Designing a nanobody against an archaeal core-binding domain

A tryptophan on a loop, beside a stretch of helical surface, marks this site on an archaeal core-binding (CB) domain-containing protein. Every structure and binding outcome here is computed, and none is measured.

Target: MAEEERKPFVEKCEAILDEFYDYLVDEKSLSERTANSHYQVIHIFNEFLARQTDVGDYSEVTKGIANTYFKQWYRRKVWGGPNIDRISITLKKFFLFLKEKKGIHNKKVLEE

Starting nanobody: EVQLVESGGGLVQAGGSLRLSCVASGISIGYEYMAWYRQPPGNERDWVATISPSRTHYADSVKGRFTVSRDNAKNTLYLQMNSLEPEDTATYYCWDITDPIWGQGTLVTVSS

Predicted structure:
């Protein structure tokens, strides 16, 4: 039962990520290149959440998970990919999107 | 233990076509987020295309000319490159977005 509920969350994350890409291109007028960079980082973030945390919803993500632990994990595991120095920018954009378009609130991640 | 091996590069005249292959081992690519990058001589790696379970995305410079696809039975990612231009000259790399081991790449040279 808990495993069945985690599977819908992971599938939902993939759907939300596709919506985020469309939002970046269609509403925020970002280039395909810039939107792809954010898309890849958030996919990696979702894999991190699934593999390294017990998070079951984006509202449960803590500032330590998003800004410190994820960055440390990313640096060790993901090299030669998207611009790692932009992770904080990507996460801020994503969590603002979650708030504005999906009704998912997480003030902790959005704080400085 | 993930291994990605690119092939199919070569010398081609402008306007020509090539199909690149990336054979994966140690991972099933059917549900992975995968990408093609290229490194022009003297330049940094540059994004070309991304494929996910549901979507494909392309850099503006290759849209309409390049097509990414995969064959799950052969565990192989493809990049079909049509209407090649000298500016497409580069070493092409495939990449598993989450487990980013880069191969040696395959060189594509487009002559005028």
């Amino acid at each position: 039962m808990a495993e069945e509920e985690r599977k819908p969350f992971v599938e939902k994350c993939e759907a939300i990520l596709d919506e985020f890409y469309d939002y970046l291109v269609d509403e925020k007028s970002l280039s395909e290149r810039t939107a792809n960079s954010h898309y890849q980082v958030i996919h990696i973030f979702n894999e991190f959440l699934a593999r390294q945390t017990d998070v079951g919803d984006y509202s449960e993500v803590t500032k330590g998970i998003a800004n410190t632990y994820f960055k440390q994990w990313y640096r060790r595991k993901v090299w030669g990919g998207p611009n790692i120095d932009r992770i904080s920018i990507t996460l801020k954009k994503f969590f603002l999107f979650l708030k504005e378009k999906k009704g998912i609130h997480n003030k902790k991640v959005l704080e400085e | 233990e993930v291994q990605l091996v690119e092939s199919g590069g070569g010398l081609v005249q402008a306007g020509g076509s090539l199909r690149l292959s990336c054979v994966a081992s140690g991972i099933s690519i059917g549900y992975e987020y995968m990408a093609w990058y290229r490194q022009p001589p003297g330049n940094e790696r540059d994004w070309v295309a991304t494929i996910s379970p549901s979507r494909t995305h392309y850099a503006d410079s290759v849209k309409g000319r390049f097509t990414v696809s995969r064959d799950n039975a052969k565990n192989t990612l493809y990049l079909q490159m049509n209407s090649l231009e000298p500016e497409d000259t580069a070493t092409y790399y495939c990449w598993d977005i989450t487990d980013p081991i880069w191969g040696q790449g395959t060189l594509v040279t487009v002559s005028s």

Numbering runs sequentially along each chain, without an antibody scheme. Each variant is built on, and compared with, the best design so far, called the current lead.

1. How do Y58W and P100Y affect the favourability of binding? It is predicted to rise. In CDR3, Pro100 touches only the target's Val78, while the larger tyrosine also reaches Ile44, Trp73 and Lys77. CDR2 position 58 grazes the target's Glu32 either way, so the extra packing is the likelier cause. Both substitutions enter the current lead.

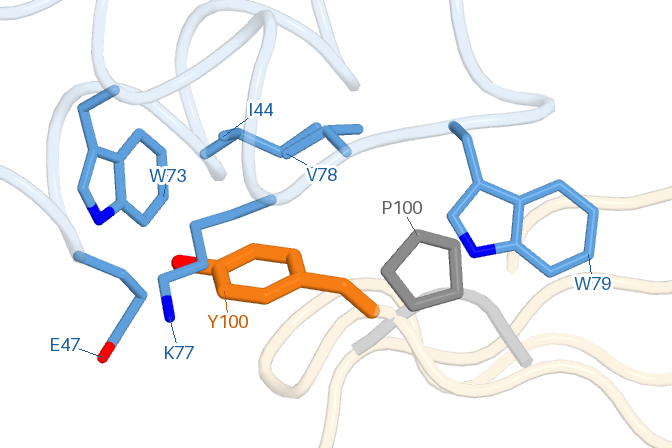
P100Y near the target's Ile44, Trp73, Lys77 and Val78, with the old side chain gray, the new one orange and target residues blue. Dashes in these pictures mark polar contacts in a single prediction; the discussion ignores those that don't recur across predictions.

2. True or false: Y33N, T98Y and Y100I strengthen binding. False; predicted binding is far weaker, and the variant cannot be placed reliably. In the current lead, CDR1's Tyr33 lies against the target's Glu14, Leu17, Tyr39 and His43, a span too wide for asparagine. The CDR3 substitutions also remove Thr98's hydrogen bond to the target's His43 and the ring at 100.

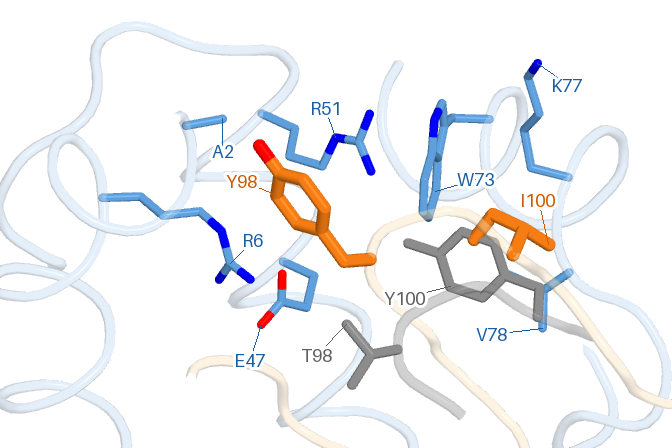
T98Y and Y100I near the target's Glu47, Arg51, Trp73 and Val78.

3. Do Y33T and W58R make a stronger binder, a weaker one, or no change? A weaker one, by prediction. Thr33 hydrogen-bonds to the target's His43 but gives up the tyrosine's other partners. Arg58 still only brushes the target's Glu32, so lost packing at 33 probably explains the drop.

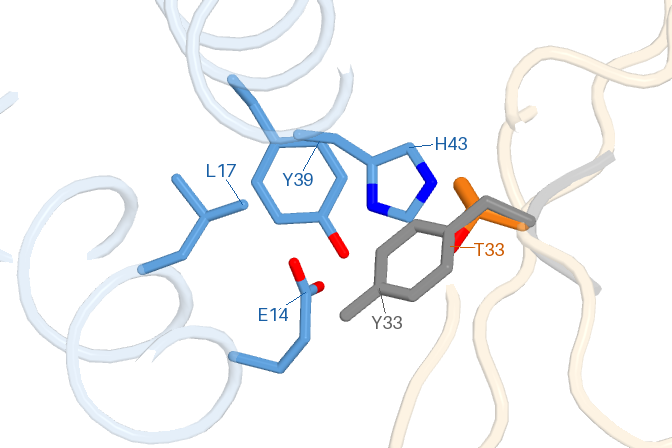
Y33T with the target's Glu14, Leu17, Tyr39 and His43.

4. With R55F, H57Y and W58G in CDR2, does the binder hold on any differently? Yes, its modelled hold is far weaker, and its position is uncertain. Arg55 forms salt bridges with the target's Asp18 and Asp22, which uncharged phenylalanine cannot replace. Changing His57, which rests on the target's Tyr21 and Tyr39, or loosening the backbone with glycine may also contribute.

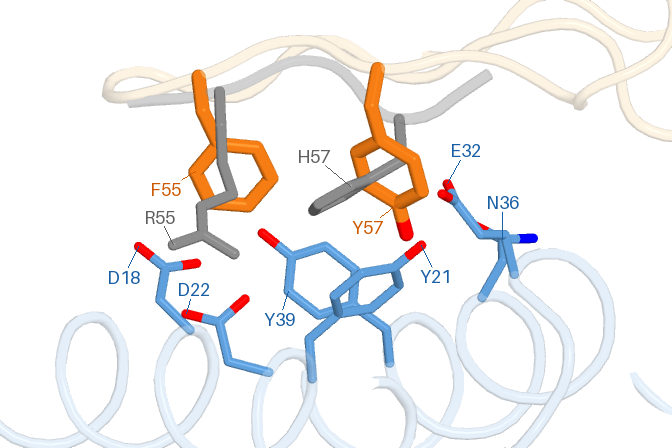
R55F and H57Y laid onto the earlier pose, near the target's Asp18, Tyr21, Asp22 and Tyr39.

5. Does the variant with H57Y and A59R retain less affinity than the current lead? No, it is predicted to retain about the same. Tyr57 keeps the packing on the target's Tyr21 and Tyr39 and hydrogen-bonds to its Asp18, but the binder's Ser54 and Arg55 lose bonds to that aspartate. Arg59 brings positive charge near the target's Arg33. Gains and losses may cancel, and neither substitution is kept.

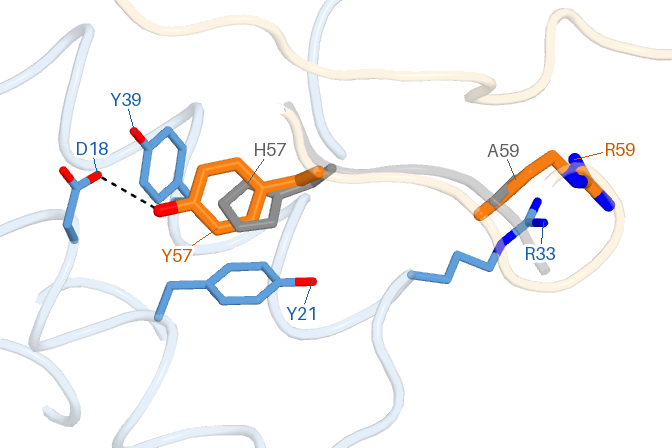
H57Y and A59R with the target's Asp18, Tyr21, Arg33 and Tyr39.

6. Do T50D and R55P push affinity up or down? Far down, the prediction says, with no dependable pose. CDR2's Thr50 hydrogen-bonds to the target's Asn36 and Gln40 and sits against its Tyr39, where a charge may be costly to bury. Proline removes Arg55's salt bridges and constrains the loop.

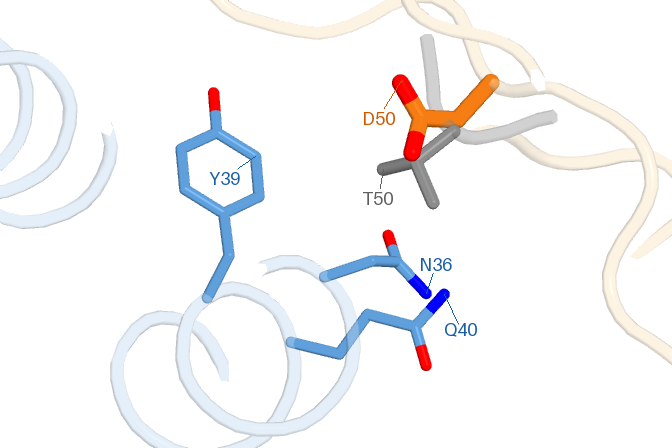
T50D laid onto the earlier pose, beside the target's Asn36, Tyr39 and Gln40.

7. What do Y33E and S54T do to binding? Its computed favourability falls sharply, and the pose is unresolved. Glutamate replaces the ring at 33 with a negative charge that may clash with the target's Glu14. Threonine adds a methyl where Ser54 hydrogen-bonds to the target's Asp18, seemingly the milder change.

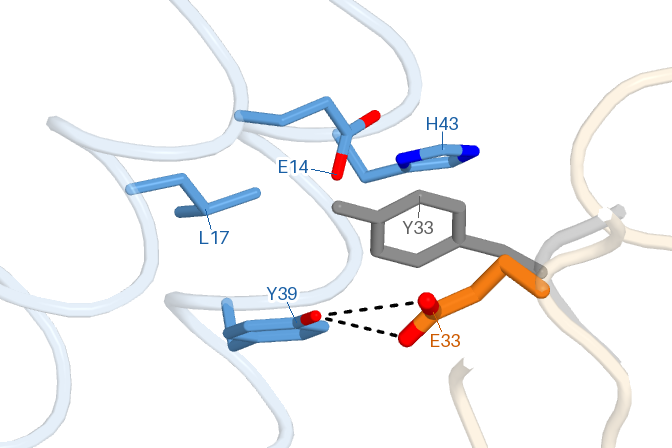
Y33E with the target's Glu14, Leu17, Tyr39 and His43.

8. Is it true that Y33F, H57Y and Y100H strengthen binding? No, predicted binding gets much weaker. Phe33 loses the target's Leu17, and the smaller, polar His100 loses its Trp73 and Lys77. Tyr57 makes the same contacts as in variant 5, so suspicion falls on the thinner packing at 33 and 100.

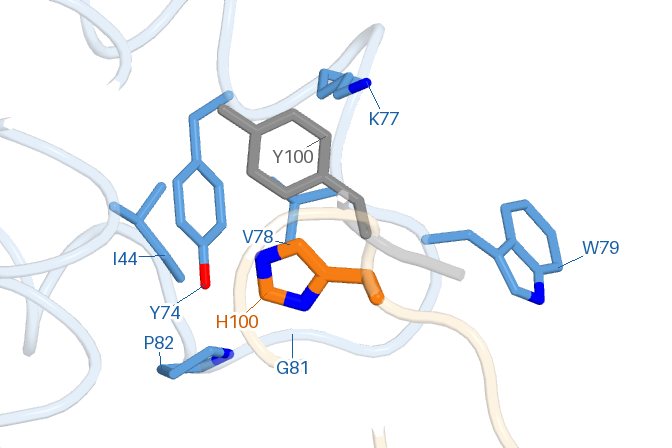
Y100H near the target's Ile44, Lys77 and Val78.

9. Where do Y33H and T98I belong: stronger, weaker or unchanged? Much weaker, as modelled. His33 hydrogen-bonds to the target's Tyr39 but no longer reaches its Glu14 or Leu17. Ile98 gains packing on the target's Ile44 but has no hydroxyl to bond with its His43. Either loss could matter.

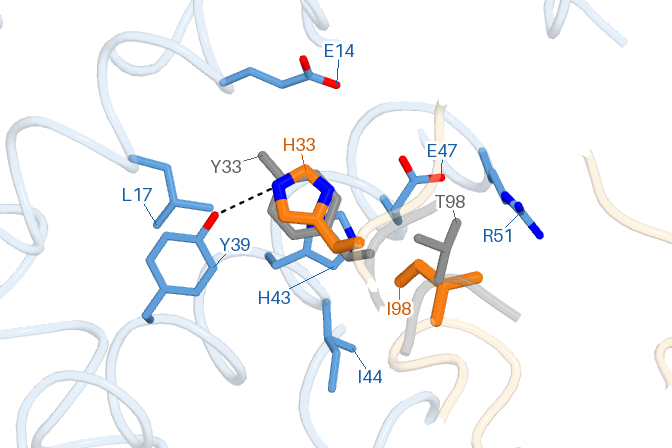
Y33H and T98I near the target's Leu17, Tyr39, His43 and Ile44.

10. If CDR3 takes I97L, T98N and Y100L, does the binder's hold change? Yes, it is predicted to hold on better. Asn98 keeps the bond to the target's His43 and adds one from its backbone to the target's Arg51. Leu100 covers the same residues as tyrosine. Leu97 keeps the target's Gln40 but leaves His43 and Ile44, while the binder's Trp95 gains the target's Ile44 and Val78. The loop may fit better as a whole, and all three substitutions join the current lead.

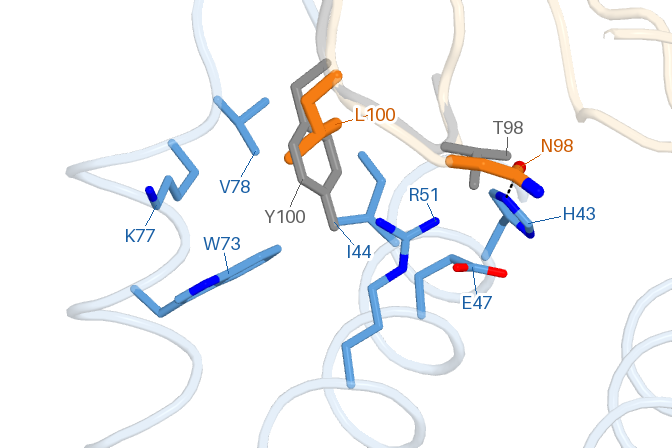
Y100L and T98N with the target's His43, Ile44, Arg51, Trp73 and Val78.

11. Is less affinity retained with L97I and L100P? Yes, far less is predicted, and no reliable pose emerges. Both restore starting residues. Proline there reaches only the target's Val78 in the starting design, so giving up leucine's wider packing is a plausible cause, though Ile97 may share it.

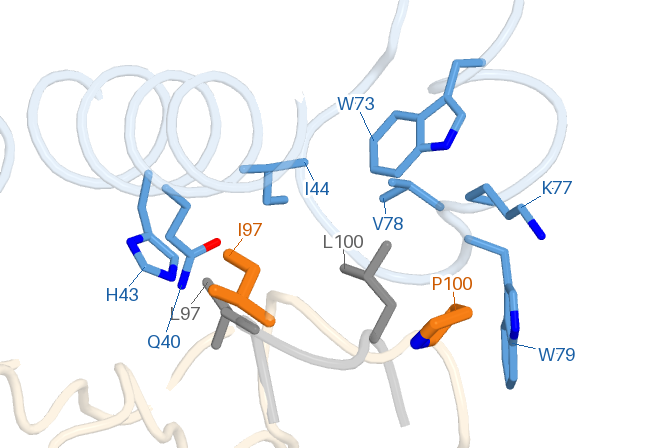
L100P and L97I laid onto the earlier pose, near the target's Gln40, Ile44, Trp73 and Val78.

12. Which way do R55Y and W95Q move affinity? Steeply down in the prediction, leaving the placement in doubt. Tyrosine lacks Arg55's charge for the target's Asp18 and Asp22. CDR3's Trp95 covers the target's Ile44, Val78, Gly81 and Pro82, a largely nonpolar surface that glutamine probably suits poorly.

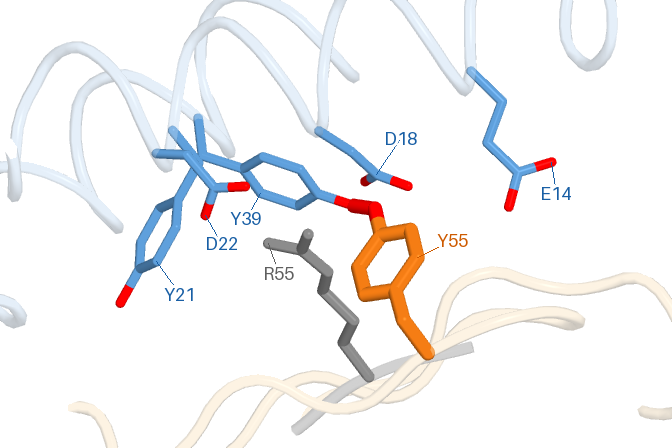
R55Y near the target's Asp18, Tyr21 and Asp22.

13. How does binding respond to T50H and R55K? It is computed to become much less favourable. Lys55 keeps the salt bridge to the target's Asp22 but loses Asp18. His50 bonds to the target's Asn36 but not Gln40, and the binder's framework Trp47 loses its own bond to Asn36. The bulkier histidine may disturb this network, and charge alone may not replace arginine's forked tip.

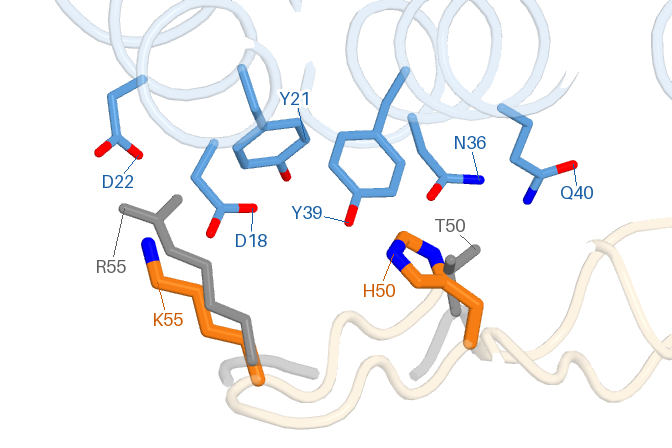
T50H and R55K with the target's Asp18, Asp22, Asn36 and Gln40.

14. True or false: Y33S, A35H and L100F improve binding. False; predicted binding is far weaker, in a different pose. Ser33 merely skims the target's Glu14, which now bonds to CDR1's His35, in place of an alanine near the target's Gln40. Phe100 lands on the target's Glu3, Arg6, Ala50 and Arg51, so the new contacts seem to come at the cost of the original fit.

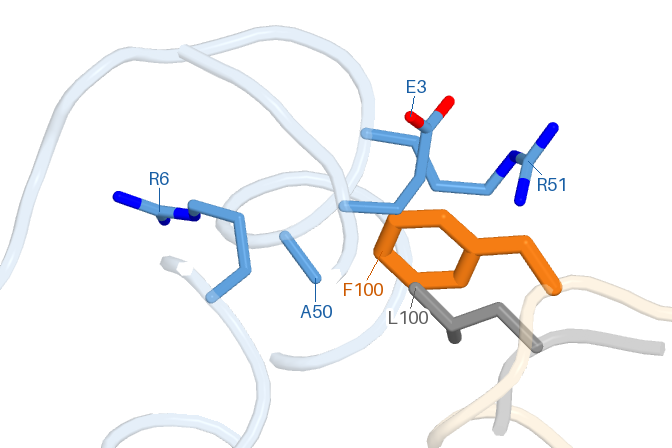
L100F near the target's Glu3, Arg6, Ala50 and Arg51, with the old binder laid onto the new pose.

15. Do T50V, L97D and D99V give stronger, weaker or unchanged binding? Far weaker by prediction, without a trustworthy pose. Val50 lacks threonine's hydroxyl for the target's Asn36 and Gln40, and Asp97 puts a charge where leucine rests on that glutamine. Val99 removes CDR3's salt bridge to the target's Arg51. Their shares cannot be separated.

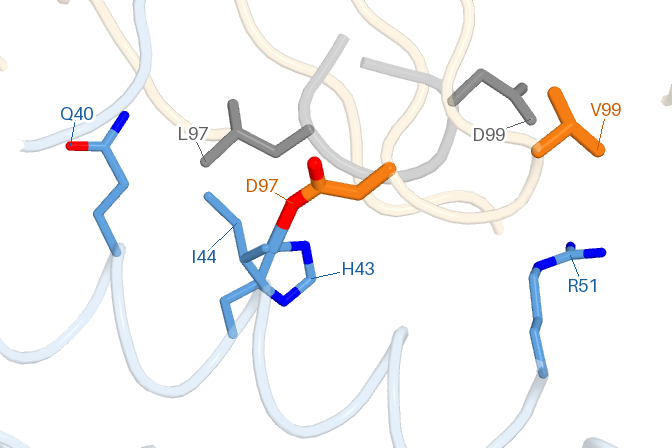
L97D and D99V near the target's Gln40, His43, Ile44 and Arg51.

16. Does the binder hold on differently with S54R and N98D? Not really; its modelled hold is about the same. Arg54 turns serine's hydrogen bond with the target's Asp18 into a salt bridge. Asp98 still bonds to the target's His43, but loses the Arg51 bond and sets negative charge beside its Glu47. These effects may offset, and neither substitution is kept.

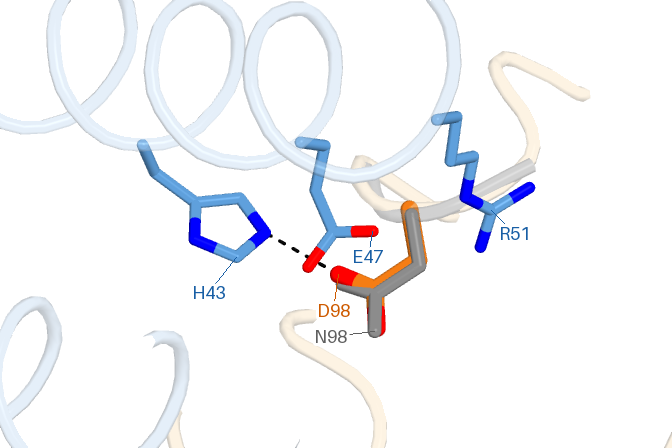
N98D with the target's His43, Glu47 and Arg51.

17. Does the variant with Y31L, W58Y and N98T retain less affinity? No, predicted affinity is about level. CDR1 position 31 and CDR2 position 58 hardly engage the target with either residue. Thr98 keeps the bond to the target's His43 and drops the one to Arg51, suggesting that the latter is dispensable. The current lead stays.

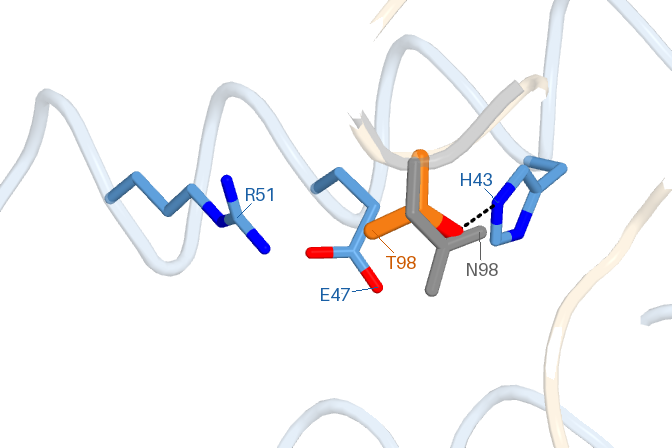
N98T with the target's His43, Glu47 and Arg51.

The best design is variant 10, which differs from the start by Y58W, I97L, T98N and P100L. It is predicted to bind far better than the start, with a confidently modelled interface.

Final nanobody: EVQLVESGGGLVQAGGSLRLSCVASGISIGYEYMAWYRQPPGNERDWVATISPSRTHWADSVKGRFTVSRDNAKNTLYLQMNSLEPEDTATYYCWDLNDLIWGQGTLVTVSS

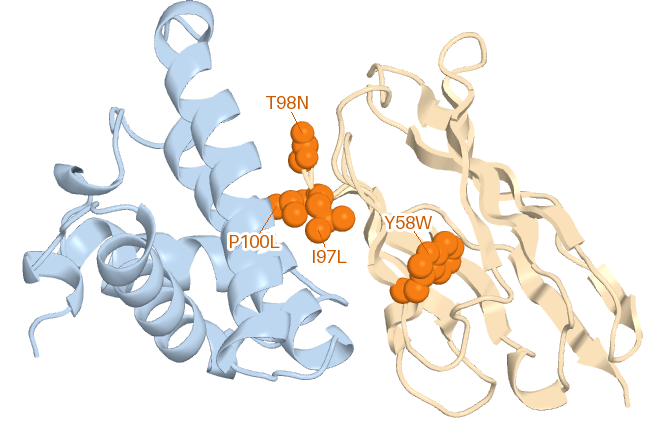
The final complex, with the target pale blue, the binder pale orange and side chains that differ from the start as orange spheres.

What does this target want from a binder? Since substitutions come in groups, each preference is an inference. The predictions favor tyrosine at 33 across the target's Glu14, Leu17, Tyr39 and His43, threonine at 50 for its Asn36 and Gln40, and arginine at 55 for its Asp18 and Asp22. In CDR3 they favor tryptophan at 95, leucine or tyrosine at 100 against the target's Ile44, Trp73, Lys77 and Val78, and a small polar residue at 98 that bonds to its His43.

The best design also pairs Asp99 with the target's Arg51, and sets framework Trp47 on the target's Asn36 and Trp102 on its Trp79. Binder positions 31, 54, 57 and 58 appear more tolerant. The predictions argue against replacing Tyr33, Thr50 or Arg55, putting a bulky or nonpolar residue at 98, or giving up the packing at 95 and 100.